Designing a minibinder against bacterial ribonuclease P protein

A lone tryptophan sits on a strand at this binding site, among aliphatic side chains and many arginines. It belongs to the target, the protein component of bacterial ribonuclease P. All structures and binding effects here are model predictions, and none is an experimental finding.

The target sequence is: MRFRPEQHLRRQDEIRVVRTEGRRFDARSFTAWWRPIPADPVTPRSLPRACVIASTAAVGNAVHRNRAKRRLRELFRAHQKQLPAQCDYLLIARAAMTQRPFPELEKNFLAACTQISAAVAKLPHG

The starting binder, of 94 residues, is: DKELLKLAKEFAKAAKGLSKKTREFVEIKVDIVIDAILDAKEDGGSEEDREFAAGFVKGFREDLPNFSDDKKFQKEIKKLLKKFEKIIEKLANQ

Each mutant is made from the best design so far, called the baseline, and compared with it. Substitutions always refer to the binder, in which position 5 lies on helix 1, positions 24 to 43 on helix 2, and positions 51 to 67 on helix 3.

Q: Is any binding penalty predicted from L5F, I28V, E42D and F67Y?

A: None to speak of, and no bonus either, so the baseline stays. F5 adds contact with target G60 and N61, while the smaller V28 keeps target R19 and I92 but loses the tryptophan, W33. The shorter D42 gives up a hydrogen bond to target N66, and Y67 only grazes the surface. Gains and losses may cancel.

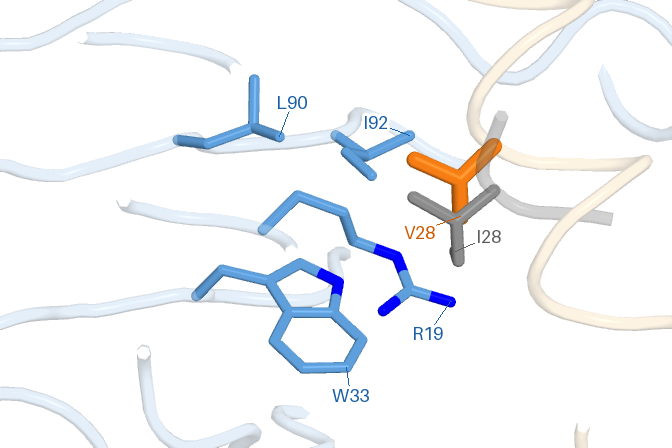
I28V near target R19, W33, L90 and I92, with the old side chain gray, the new one orange and target residues blue. These views use one predicted model apiece and draw its polar contacts as dashes; only those that persist from model to model count as bonds in the text.

Q: Relative to the baseline, would E42S with D63W be expected to raise or lower binding?

A: Lower it greatly, most likely. The model cannot place this mutant with confidence. The substitutions remove E42's hydrogen bond to target N66 and D63's salt bridge to target R16, and shedding acids plausibly hurts against such a basic surface.

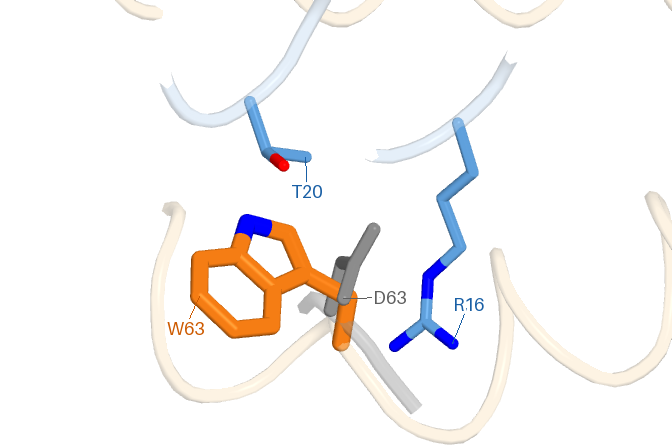
D63W laid onto the baseline pose, near target R16 and T20.

Q: In short, what is the expected effect of E51D with E62S?

A: They are expected to diminish binding. E51 only brushes target Q12, whereas E62 forms a salt bridge with target R16, and neither replacement holds a steady contact. That bridge is a tempting explanation, but the first mutant also loses it at no net cost, so the cause is uncertain.

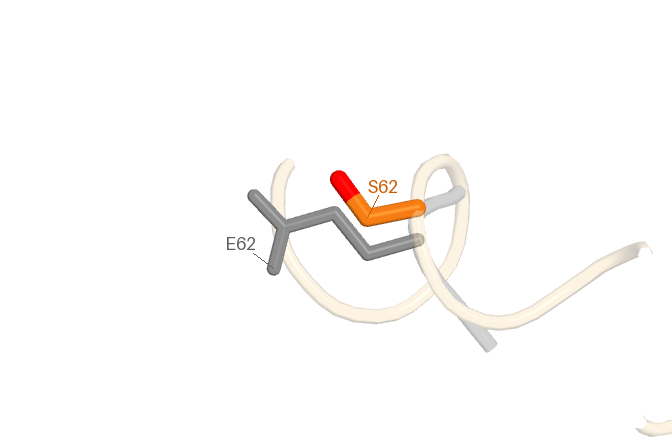
E62S, with the old binder laid onto the new pose and no target residue close enough to draw.

Q: Is the K29L, D39H, E62Q, D63T mutant predicted to strengthen or weaken binding?

A: It is predicted to weaken it greatly, with no reliable docking. K29L removes a positive charge near target R16, which sounds helpful. However, D39 pairs with target R65 and K69, and E62 and D63 with R16, so neutralizing them together probably costs far more.

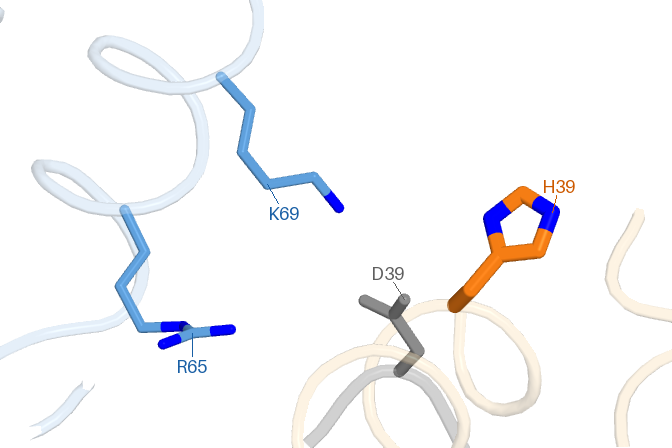
D39H near target R65 and K69.

Q: Briefly, what is predicted for K29T, L38A, F52D and G55N?

A: Little effect, and the baseline is kept. T29 no longer sets a like charge beside target R16. A38 and D52 give up most of the old packing on target R65 and on R10 and Q12, respectively, and N55 finds no lasting partner. The binder shifts, with its D31 gaining contact to target T56, which may compensate.

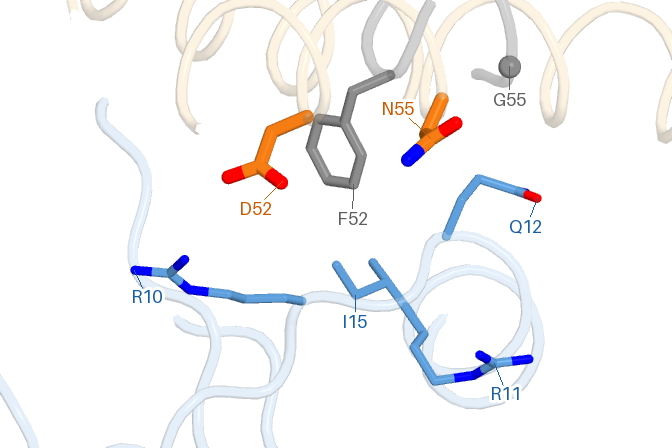
F52D and G55N near target R10, R11, Q12 and I15.

Q: Does the model see a binding penalty from L38A with F52L?

A: Yes, a large one, and the binder's placement becomes uncertain. Both substitutions trim side chains that lie against the target, L38 on R65 and F52 on R10 and Q12. Yet the previous mutant tolerates losing both, so packing alone does not explain this result.

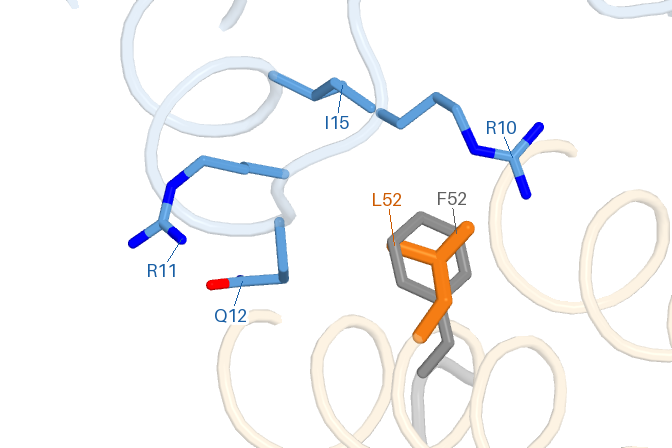
F52L near target R10, R11, Q12 and I15.

Q: Would L5V with E42M be expected to raise or lower binding?

A: Lower it, most likely, and no dependable complex emerges. L5 rests on target T56, which a shorter valine may reach less well. Methionine cannot replace E42's acidic group beside target N66. Either could be responsible.

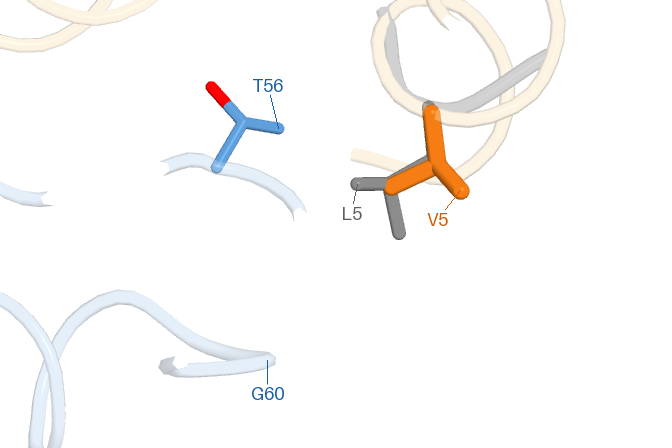
L5V laid onto the baseline pose, near target T56 and G60.

Q: What effect should we expect from F25L, I28A, F52V and E62Q?

A: Diminished binding is expected. L25 picks up target W33, while A28 keeps R19 and W33 but loses I92. V52 retains a backbone hydrogen bond to target Q12 without the ring's packing, and Q62 loses the salt bridge to R16. Binder K29 also comes near target R19, another like charge. The blame cannot be assigned to one substitution.

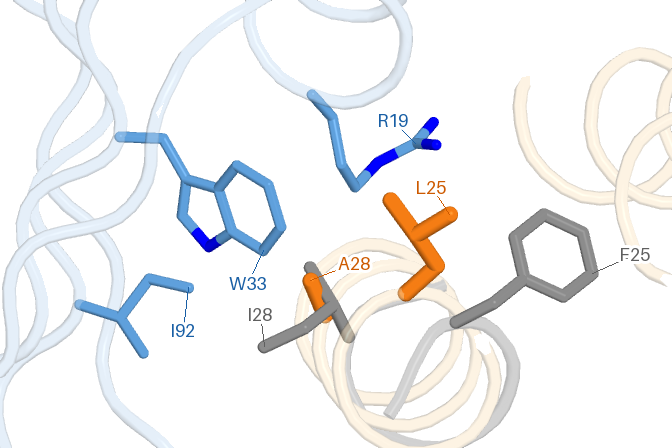
I28A and F25L near target R19, W33 and I92.

Q: Are L5F, I28K, K29R and F67K predicted to strengthen or weaken binding?

A: To weaken it sharply, leaving no trustworthy pose. K28 puts a charge where isoleucine lies on target R19, W33 and I92. K67 adds another near R19, and R29 keeps one near R16. Repulsion is a likelier cause than F5, which appears in a mutant with no net penalty.

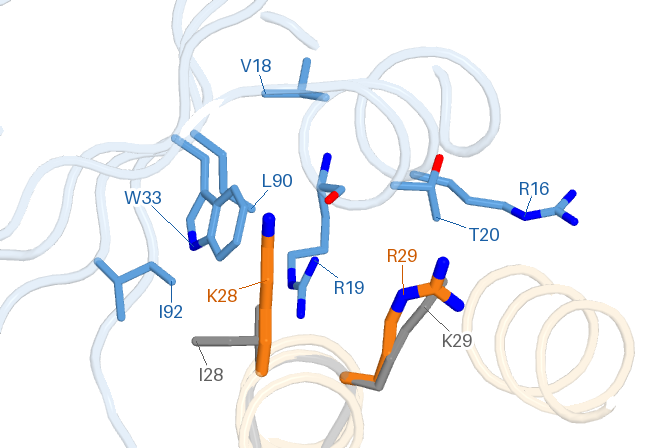
I28K and K29R laid onto the baseline pose, near target R16, R19, W33 and I92.

Q: Briefly, how do E24M, E42R, F52E and E62R affect predicted binding?

A: They impair it severely, and the model finds no convincing fit. Arginines replace the acids that bond to target N66 and R16, probably turning attraction into repulsion. Also gone are F52's ring on target R10 and Q12, and E24's light touch on R19 and R24.

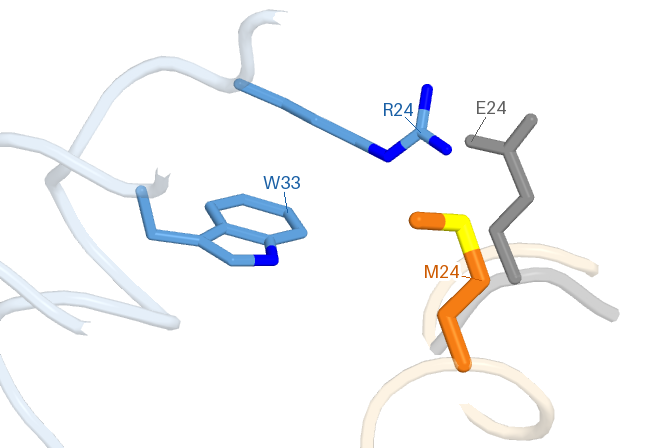
E24M near target R24 and W33.

Q: Is a binding penalty expected from D31E, I34R, D39E and E62N?

A: Yes, a heavy one, with no credible docking. In the baseline, D31 hydrogen bonds to the backbone of target T56, and I34 packs on the same residue. A longer acid and a bulky cation may not fit there. The acids paired with target R65, K69 and R16 change too, with position 39 lengthened and 62 neutralized.

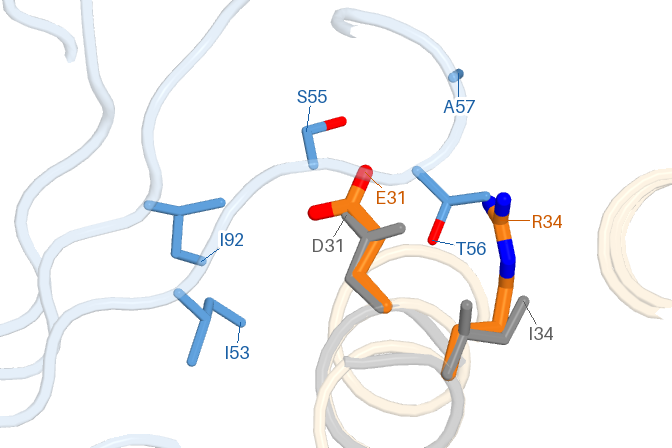
D31E and I34R laid onto the baseline pose, near target I53, S55, T56 and I92.

Q: Would F25E, D31Y, D35V and G59Q be expected to raise or lower binding?

A: Lower it greatly, most likely, and the pose is unresolved. Valine cannot make D35's salt bridges to target R65 and K69, and tyrosine may crowd D31's place against S55 and T56. These seem more serious than the changes at F25 and G59, which only skim target R19 and R16.

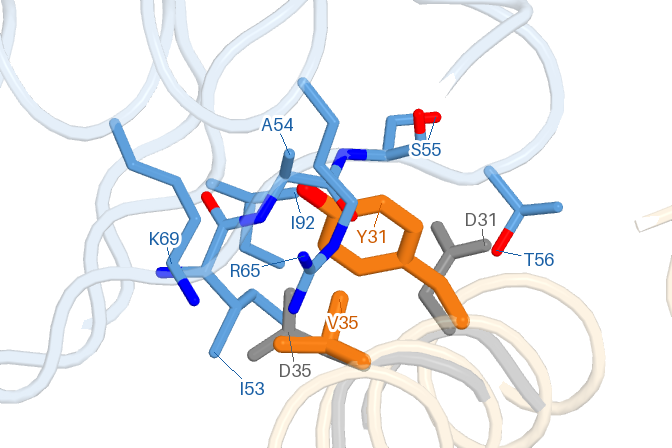
D35V and D31Y laid onto the baseline pose, near target I53, S55, T56, R65 and K69.

Q: What is expected of D31P, F56L, E62Y and F67L?

A: Much diminished predicted binding, with no firm placement. Proline lacks the acid that meets target T56 and tends to disrupt a helix. The mutant also loses F56's ring on target Q12 and I15, E62's charge beside R16, and F67's faint contact with R19.

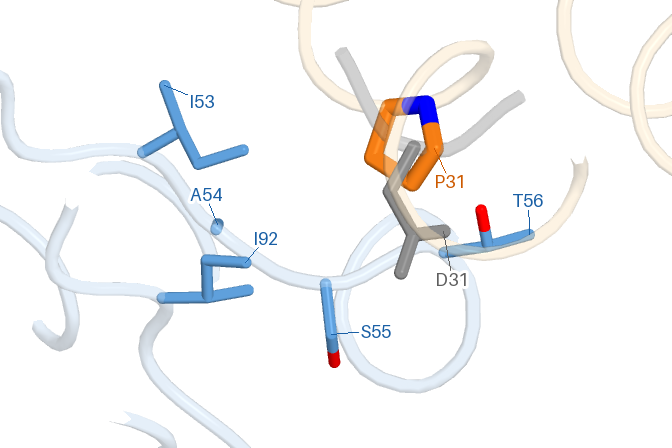
D31P near target I53, A54, S55, T56 and I92.

Q: Is the F56Y, G59A mutant predicted to strengthen or weaken binding?

A: To weaken it, and its docking is uncertain. Tyrosine adds a hydroxyl to the ring packed on target Q12 and I15, perhaps with nothing to bond to. Alanine adds only a methyl near target R16. The contacts do not reveal which matters.

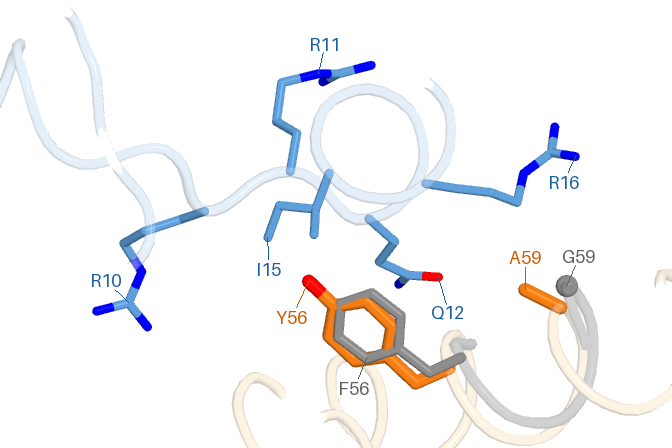
F56Y and G59A near target R10, Q12, I15 and R16.

Q: Briefly, what does the model make of E42K with F67K?

A: Predicted binding is impaired, and no clear pose is found. One lysine replaces the acid bonded to target N66, close to R65, and the other replaces a ring near target R19. Both plausibly meet repulsion.

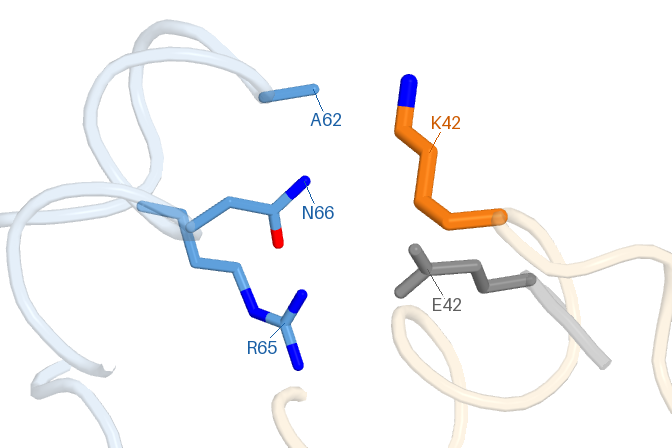
E42K near target A62, R65 and N66.

Q: Is there any predicted binding penalty from K29S with G59N?

A: None; it is a large bonus, and this mutant becomes the baseline. Serine removes the like charge near target R16 and hydrogen bonds to R19. Asparagine, where glycine offers almost nothing, hydrogen bonds to target Q12 and R16 and packs on R16. Binder F25, I28 and F52 also gain packing on target R19, L90 and I15, respectively. Small, neutral polar groups seem to suit these arginines, though the two substitutions share the credit.

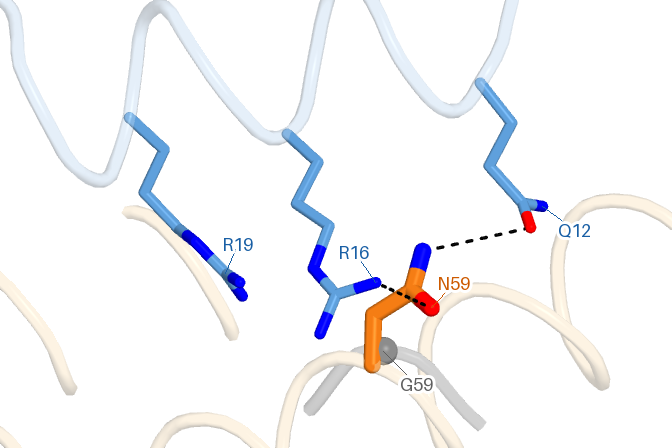
G59N near target Q12, R16 and R19.

Q: Relative to this baseline, would S29T with N59F be expected to raise or lower binding?

A: Lower it, most likely, so S29 and N59 stay. T29 keeps the hydrogen bond to target R19 and adds packing. F59 lies against target Q12, D13 and R16 but cannot make asparagine's hydrogen bonds, which is the more likely source of the loss.

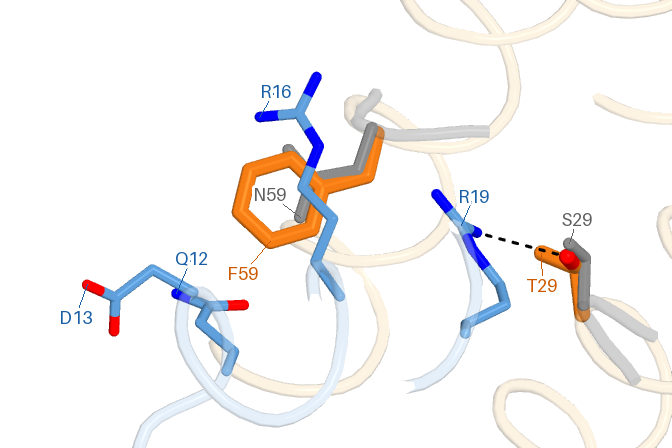
N59F and S29T near target Q12, D13, R16 and R19.

Q: What is the expected effect of L5I, E24F, I28A and D43N?

A: They are expected to enhance binding, and all are carried forward. F24 packs on target R24 and W33, as glutamate does in the baseline, and binder E27 takes over the salt bridge to R24. A28 keeps only W33, while binder D31 and I32 pick up target I92 and R19. I5 keeps target T56 but loses V59, and position 43 has no steady contact before or after. An aromatic ring may suit the arginine and tryptophan well. I28A also occurs in a mutant predicted to bind worse, so its value may depend on its neighbors.

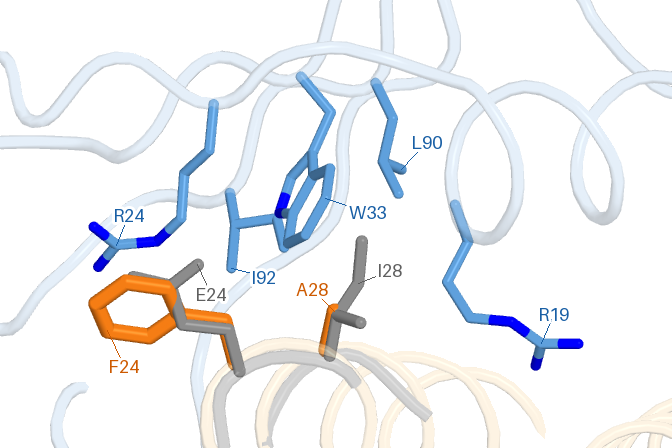
I28A and E24F near target R19, R24, W33, L90 and I92.

The best design overall carries L5I, E24F, I28A, K29S, D43N and G59N. It is predicted to bind far better than the start, with a confidently modelled interface.

Its sequence is: DKELIKLAKEFAKAAKGLSKKTRFFVEASVDIVIDAILDAKENGGSEEDREFAAGFVKNFREDLPNFSDDKKFQKEIKKLLKKFEKIIEKLANQ

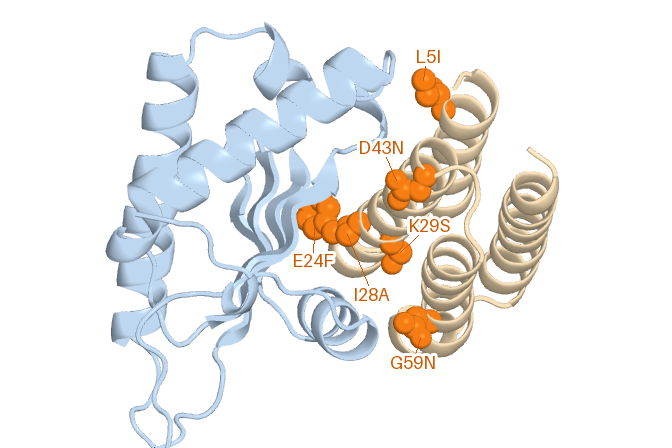
The final complex, with the target pale blue, the binder pale orange and side chains that differ from the start as orange spheres.

What does this target want? The predictions favor acids facing its basic residues: binder D35, D39 and E42 at target R65, with D35 and D39 also reaching K69; E62 and D63 at R16; and E27 at R24. They favor a short acid at binder position 31 for target T56, and small polar side chains at 29 and 59 to hydrogen bond with target R19 and R16.

Around these, the favored design supplies nonpolar packing: binder F24 and A28 on target W33, F25 on R19, I32 on I53 and L90, I5 and I34 on T56, L38 on V59 and R65, and F52 and F56 around Q12.

The predictions argue against adding positive charge to the binding face, removing several acids together, putting bulk or proline at binder position 31, and trading N59 for a nonpolar ring. Since every mutant combines substitutions, these preferences are inferences from the overall pattern.